# A nanobody against an S16 family serine protease

The surface this nanobody covered, on a serine protease of the S16 family from the Terrabacteria group, was built from helices and neighbouring strands. It offered exposed aromatic rings and other nonpolar side chains, with glutamates alongside.

Target sequence: LFYENSHTKPKNNIKISGTGGIEEDGTVTPIGGIYHKVLASKNNGAQIMFVPWGNYPGALGAKEDLGAKELEIIPVQNLSEAITYINEM

Starting nanobody: QVQLQESGGGLVQAGGSLRLSCAASGRTSSIRRIGWFRQAPGKEREFVATVNWSTGDTVYADFVKGRFTLSRDNAKNMVYLQMNSLKPEDTAVYYCGALVRDSSSSLLRFRMYWGQGTQVTVSS

Predicted complex (target, then binder):
């Protein structure tokens, strides 16, 4: 949701997606329908998908079920963490 | 590489308490978040709680409802889960999991490491 494919950084040529509700302070909160979000990320060719911690087990299960071997699921608590992790890539 | 070892599981009556420990070793400076998951027989692994290794910021699953408290001791590379008011529904294998910055893999930039798990059984 908040990480569309347009956020892909040319430096690393890595296509990044993400999902989650966003609170005022940047906190990323769990959402429903994580399976469909993982499917969408896979279909868009994402290599990285950021998810809320509460969605992480479900996202891993969806990745396995869908055979999304190219998609790495990374759990985050907030936008600041996601940005930090992107800069570490 | 990070190794995680859980301890503190056991059998307890409903209403009781347990304190789980997770000892982290190896490249612990690369840990970003660490915490607890659980898996009951026939169910998917379920998020319980995590803490940001550097800031101490904690997150709990909704079902915790204040019954569990996560704490850390960075000097000892330890994370603790204090579990109070235990219910039979809390019966599960509890796993420590750590999100680690993994520079040794060209395919993975961040990786989850898991412990072997510790059994918690809550009898009625």
């Amino acid at each position: 949701l908040f990480y569309e494919n347009s956020h892909t950084k040319p430096k690393n040529n890595i296509k990044i997606s993400g999902t989650g509700g966003i609170e005022e302070d940047g906190t990323v909160t769990p959402i429903g329908g994580i399976y469909h979000k993982v499917l969408a990320s896979k279909n868009n060719g994402a290599q990285i998908m950021f998810v809320p911690w509460g969605n992480y087990p479900g996202a891993l299960g969806a990745k396995e079920d869908l055979g999304a071997k190219e998609l790495e699921i990374i759990p985050v608590q907030n936008l600041s963490e996601a940005i930090t992790y992107i800069n570490e890539m | 590489q990070v190794q995680l070892q859980e301890s503190g599981g056991g059998l307890v009556q409903a209403g009781g308490s347990l304190r789980l420990s997770c000892a982290a070793s190896g490249r612990t400076s690369s840990i970003r978040r660490i915490g607890w998951f659980r898996q009951a027989p026939g169910k998917e692994r379920e998020f319980v709680a995590t803490v940001n290794w550097s800031t101490g910021d904690t997150v709990y699953a909704d079902f915790v409802k204040g019954r569990f408290t996560l704490s850390r001791d960075n000097a000892k590379n330890m994370v603790y889960l204090q579990m109070n008011s235990l219910k039979p529904e809390d019966t599960a294998v509890y796993y420590c999991g750590a999100l680690v910055r993994d520079s040794s893999s060209s395919l993975l930039r961040f990786r989850m490491y898991w412990g072997q798990g510790t059994q918690v059984t809550v009898s009625s």

Residues are numbered sequentially along each chain, not by an antibody scheme. All the structures and binding effects that follow were computed, and none was measured.

At the start, the binder's framework residues Phe37 and Phe47, with Thr50 of CDR2, gathered around the target's Trp53. From CDR1, Arg32 and Arg33 formed salt bridges to the target's Glu88 and Glu81, respectively. CDR3 stretched across the target's Tyr56, Ile74, Pro75 and Tyr85. Each candidate was made by substituting residues in the best design so far, and was compared with it.

## Met112Tyr

Met112Tyr, in CDR3, brought a large predicted loss. The methionine had lain against the target's Trp53 and Tyr56. With tyrosine, the nanobody could not be placed reliably, so there were no new contacts to explain the result.

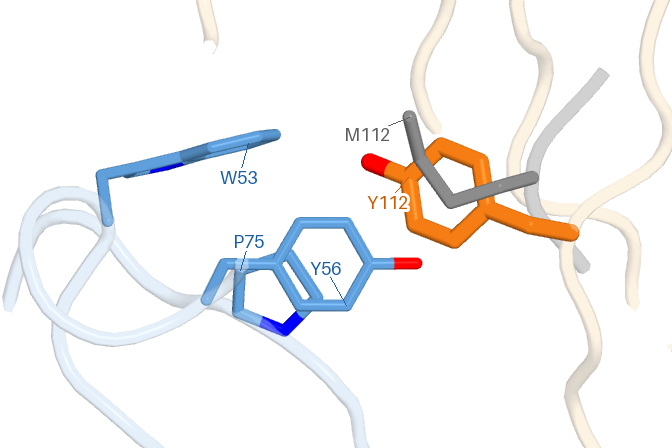
Met112Tyr near the target's Trp53, Tyr56 and Pro75, with the old side chain gray, the new one orange and target residues blue. Only one of the repeated predictions is pictured each time, with dashes for its possible hydrogen bonds; only those that persist from model to model count as bonds in the text.

## Arg33Leu

Arg33Leu was expected to hurt badly. Arginine had both packed against the target's Trp53 and paired with Glu81, and the candidate had no dependable pose. Leucine offers a carboxylate no polar partner, which may have been the problem.

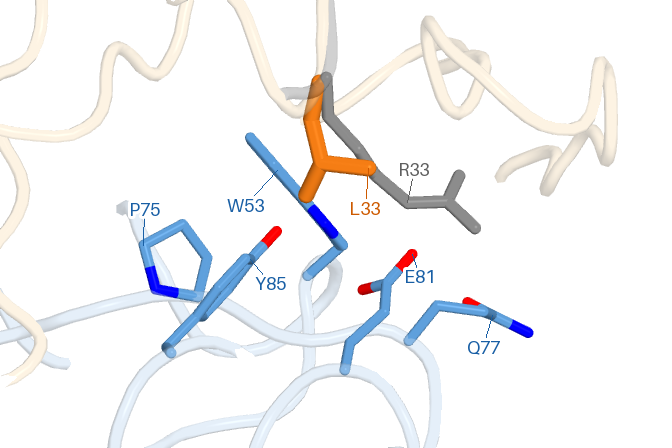
Arg33Leu laid onto the earlier pose, near the target's Trp53, Gln77 and Glu81.

## Asn52Leu

Asn52Leu, in CDR2, gave a predicted gain and was carried forward. Asparagine's hydrogen bond to the target's Glu81 disappeared, and leucine found no lasting partner. Meanwhile, the binder's Arg32 exchanged its salt bridge to the target's Glu88 for a hydrogen bond to Tyr85, and Arg33 gained one to Gln77. The benefit may therefore have come indirectly, through CDR1.

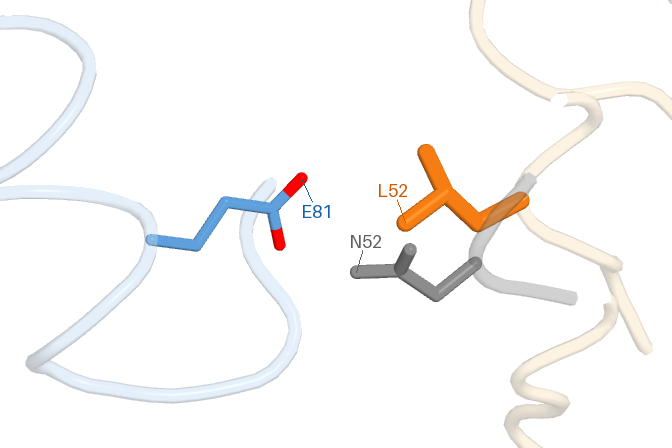
Asn52Leu beside the target's Glu81.

## Met112Trp

For Met112Trp, the prediction was a large loss. Tryptophan kept methionine's contact with the target's Tyr56, reached Pro75 and hydrogen-bonded to the backbone of Ile73. But the pose shifted: despite further contacts gained, both new CDR1 hydrogen bonds vanished, and the binder's Phe37 left the target's Trp53. The bulky indole may have fitted only by displacing the binder.

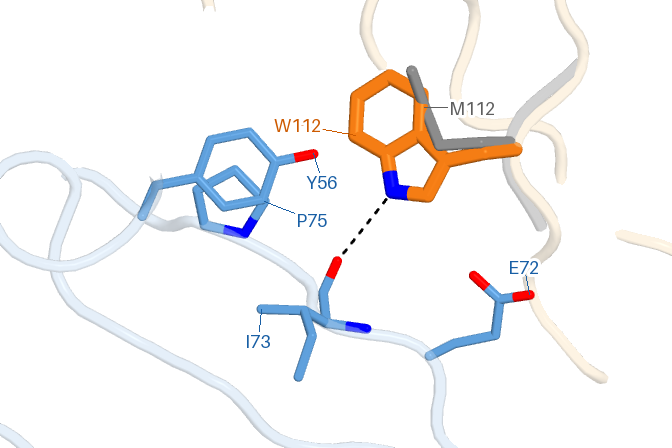
Met112Trp near the target's Tyr56, Ile73 and Pro75, with the old binder laid onto the new pose.

## Thr58Asn, Arg101Pro, Leu107Val and Phe110Tyr

Together, Thr58Asn, Arg101Pro, Leu107Val and Phe110Tyr were expected to hurt severely. Binder position 58 still only grazed the target's Gln77, valine sat more firmly against Ile14, and tyrosine preserved phenylalanine's contacts. Proline gave up the salt bridge to the target's Glu88 and would constrain the loop, making it a suspect, though no substitution was isolated.

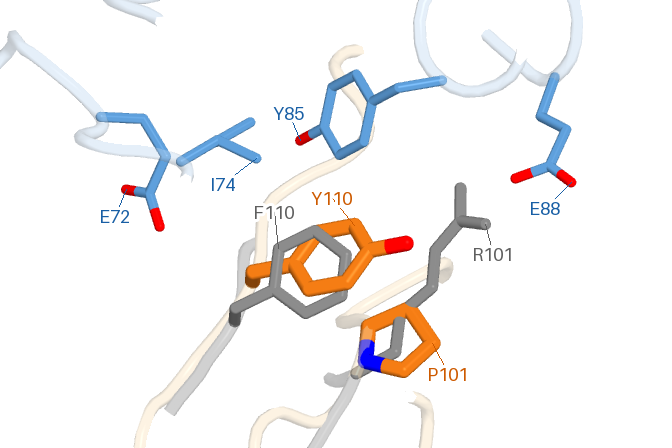
Phe110Tyr and Arg101Pro with the target's Glu72, Ile74, Tyr85 and Glu88.

## Met112Phe

Met112Phe left predicted binding essentially unchanged and was not kept. Phenylalanine rested on the target's Tyr56, as methionine had. Apparently a ring could fit here, provided it lacked tyrosine's hydroxyl or tryptophan's bulk.

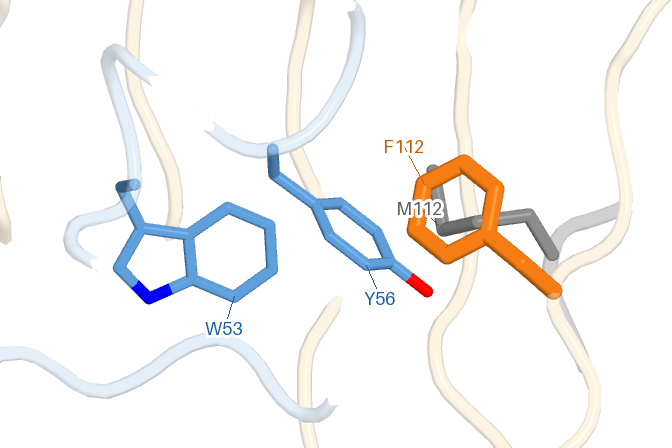
Met112Phe beside the target's Trp53 and Tyr56.

## Leu99Ile

A large predicted loss followed Leu99Ile. Leucine had packed against the target's Trp53 and Pro75, while its isomer yielded no trustworthy complex. Branching next to the backbone may have spoiled the fit or the shape of CDR3.

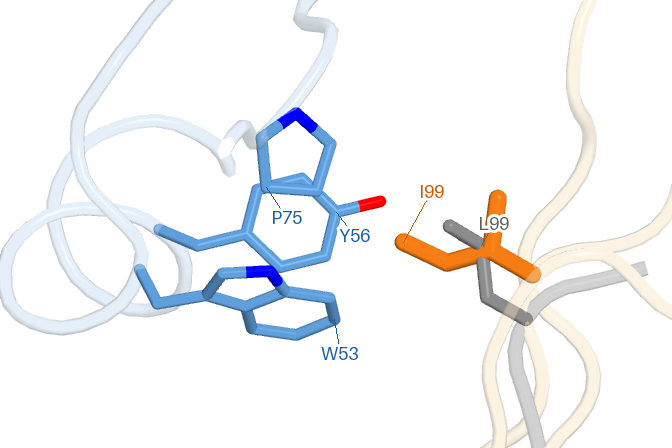
Leu99Ile near the target's Trp53, Tyr56 and Pro75.

## Arg32Ser, Leu99Val, Leu108Phe and Phe110Leu

The candidate combining Arg32Ser, Leu99Val, Leu108Phe and Phe110Leu was also a large predicted loss, with no settled pose. The original residues had covered much of the site, with Leu108 by now lying on the target's Ile48, Phe50, Ile74, Tyr85 and Met89. Valine shares isoleucine's early branching, but blame could not be assigned.

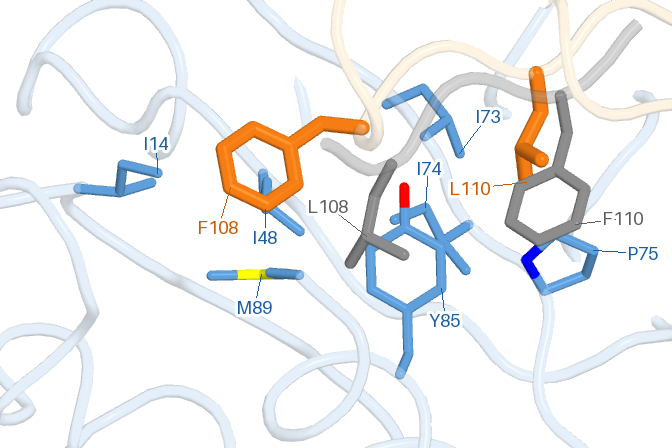
Leu108Phe and Phe110Leu near the target's Ile48, Ile74, Tyr85 and Met89.

## Arg32His

Arg32His was expected to hurt considerably. Arginine had packed on and hydrogen-bonded to the target's Tyr85, whereas histidine held no steady contact, perhaps for lack of reach. The binder's Met112 picked up the target's Leu60, but links to Gln77, Trp53 and Glu88 were lost elsewhere.

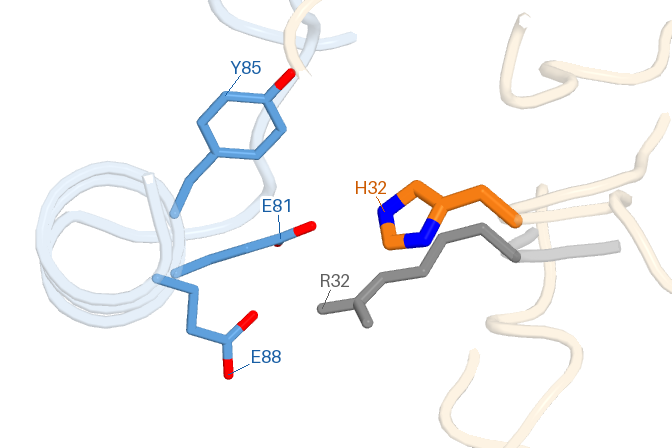
Arg32His with the target's Glu81, Tyr85 and Glu88.

## Met112Leu

Met112Leu produced a steep predicted loss. Methionine's contact with the target's Tyr56 gave way to an uncertain placement of the whole binder. Since phenylalanine had been tolerated, shape seemed to matter here as well as hydrophobicity.

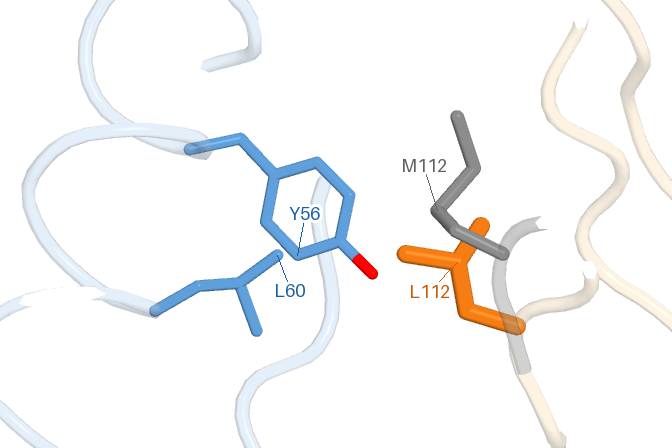
Met112Leu beside the target's Tyr56 and Leu60.

## Arg111His

Arg111His was expected to help, and joined Asn52Leu in the best design so far. Neither side chain touched the target consistently, so the contacts did not explain the gain.

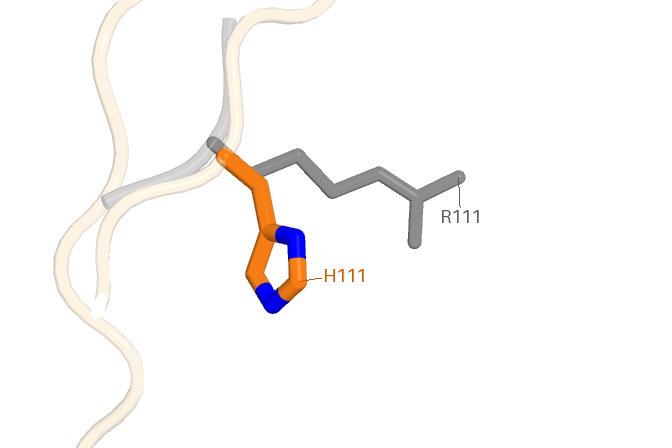
Arg111His, with no target residue close enough to be drawn.

## Thr50Tyr, Arg101Ala, Arg109Tyr and Phe110Leu

Combining Thr50Tyr, Arg101Ala, Arg109Tyr and Phe110Leu meant a large predicted loss, and no credible pose emerged. The arginines had formed salt bridges to the target's Glu88 and Glu72, threonine had touched Trp53, and phenylalanine had covered Ile74 and Tyr85. Lost charge, crowding or thinner packing could each have contributed.

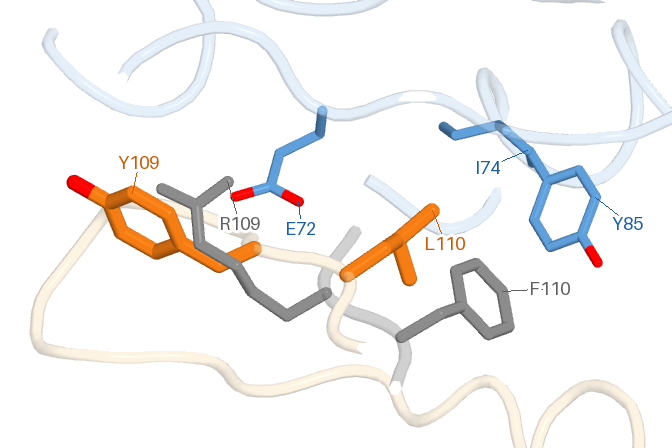
Phe110Leu and Arg109Tyr near the target's Glu72, Ile74 and Tyr85.

## Arg33Trp, Asp57Ser, Leu108Phe and Met112Phe

Arg33Trp, Asp57Ser, Leu108Phe and Met112Phe delivered a predicted gain, and all were carried forward. Tryptophan gave up arginine's salt bridge but packed on the target's Trp53 and Glu81, with hydrogen bonds to Glu81 and Tyr85. Like arginine, and unlike leucine, it pairs a broad surface with a hydrogen-bond donor, which may be what this spot required.

The binder's Phe108 traded the target's Phe50 for Glu88, Phe112 added Leu60 to Tyr56, and Ser57 dropped a faint contact with Gln77. The binder's Arg32 returned to the target's Glu88, giving up bonds to Glu81 and Tyr85, while Leu99 lost Trp53. The credit belonged to the set, since Met112Phe alone had been neutral earlier and the others were never isolated.

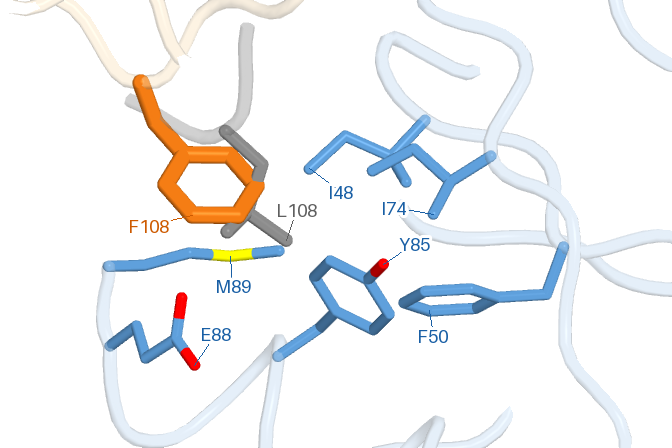
Leu108Phe among the target's Ile48, Phe50, Ile74, Tyr85, Glu88 and Met89.

## Arg32Glu

Reversing a charge with Arg32Glu was expected to hurt greatly. Arginine had lain on the target's Tyr85 and paired with Glu88, and the candidate could not be positioned with confidence. Repulsion between glutamates was plausible, although the histidine result suggested that losing arginine was costly in itself.

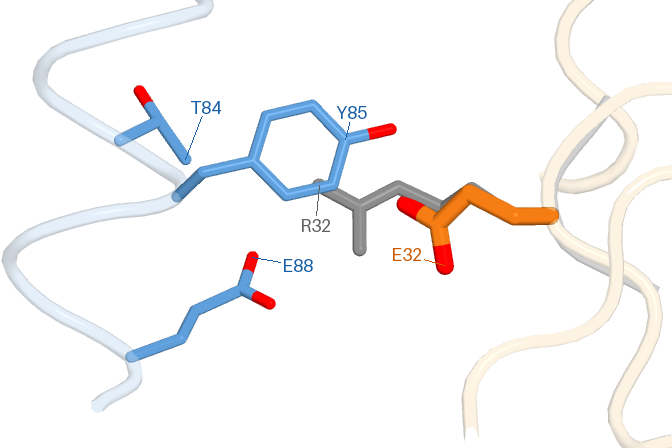
Arg32Glu laid onto the earlier pose, near the target's Thr84, Tyr85 and Glu88.

## Thr50Phe, Leu99Trp, Phe108Ile and Arg109Asn

Thr50Phe, Leu99Trp, Phe108Ile and Arg109Asn added up to a heavy predicted loss, leaving the pose unresolved. Large rings replaced residues that had touched the target's Trp53 and Pro75, the ring over Ile74 and Met89 was removed, and so was an arginine that only brushed Glu72. Their effects could not be separated.

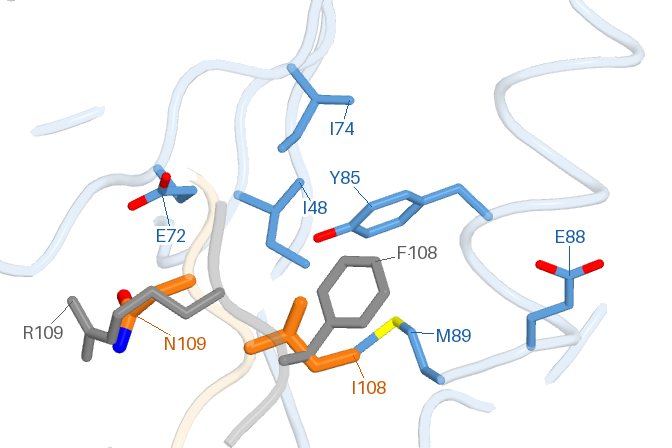
Phe108Ile and Arg109Asn near the target's Ile48, Glu72, Ile74 and Tyr85.

## Phe110Met

Phe110Met came with a large predicted loss. Methionine still touched the target's Ile74, but lost the packing on Tyr85 and the backbone hydrogen bond to Glu72. Although the binder's Arg109 gained a salt bridge to that glutamate, its Trp33, Phe47 and Phe108 each lost a contact. The rigid ring may have braced the wider interface.

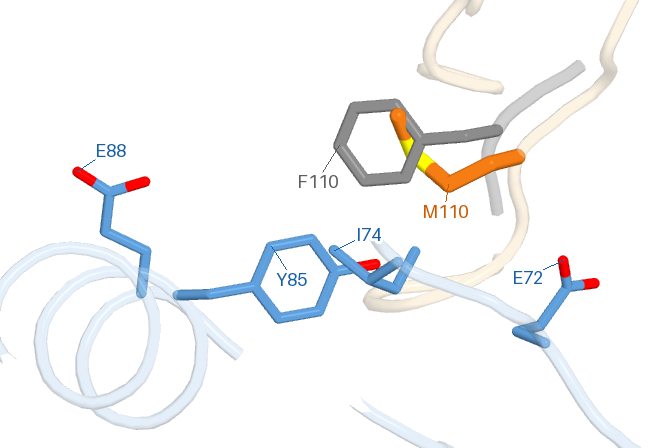
Phe110Met with the target's Glu72, Ile74, Tyr85 and Glu88.

## Ser57Glu, Phe108Leu, Arg109Thr and Phe112Leu

Ser57Glu, Phe108Leu, Arg109Thr and Phe112Leu were expected to hurt sharply, and gave no reliable complex. Serine and arginine had made little or no contact, but the rings had covered target patches around Ile74 and Tyr56. Leucine at binder position 112 had already fared poorly alone, making it a likely contributor.

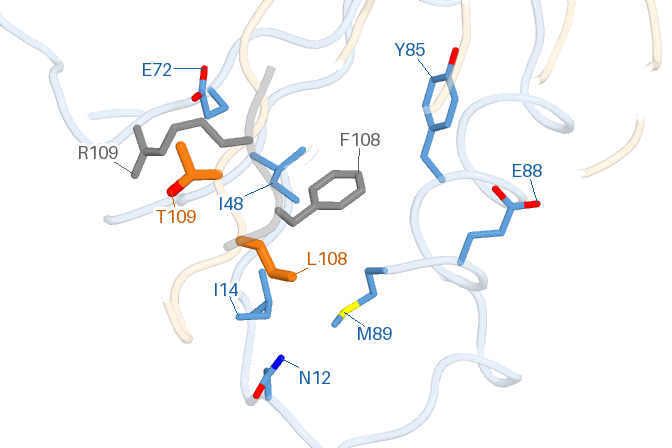
Phe108Leu and Arg109Thr near the target's Ile48, Glu72, Tyr85 and Met89.

## What this target wants from a binder

The best design overall carried Arg33Trp, Asn52Leu, Asp57Ser, Leu108Phe, Arg111His and Met112Phe. It showed a large predicted gain over the start, with a confidently modelled interface.

Final nanobody: QVQLQESGGGLVQAGGSLRLSCAASGRTSSIRWIGWFRQAPGKEREFVATVLWSTGSTVYADFVKGRFTLSRDNAKNMVYLQMNSLKPEDTAVYYCGALVRDSSSSLFRFHFYWGQGTQVTVSS

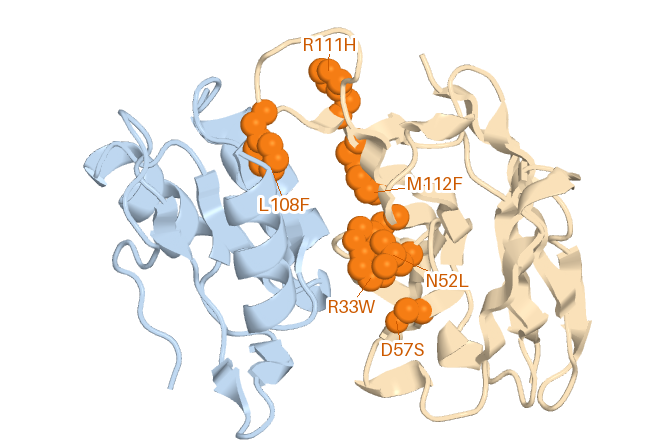
The final complex, with the target pale blue, the binder pale orange and side chains that differ from the start as orange spheres.

The predictions favored broad nonpolar coverage, supported by well-placed polar groups. In CDR1, they preferred arginine at position 32, against the target's Tyr85 and Glu88. At 33 they favored a large hydrogen-bond donor, arginine or tryptophan, spanning the target's Trp53 and Glu81. The binder's Phe37, Phe47, Thr50 and Val59 completed the packing around that target tryptophan, though none was varied alone.

In CDR3, the predictions favored leucine at 99 on the target's Pro75, and phenylalanine at 110 across Ile74 and Tyr85. Position 108 accommodated leucine or phenylalanine on the hydrophobic patch beside the target's Met89, and 112 took methionine or phenylalanine against Tyr56. Leu52 and His111 were predicted to help without steady contacts of their own.

The substitutions to avoid, by these predictions, were histidine or glutamate at binder position 32, leucine at 33, isoleucine at 99, methionine at 110, and tyrosine, tryptophan or leucine at 112. Even conservative swaps could be costly where side-chain shape appeared to matter.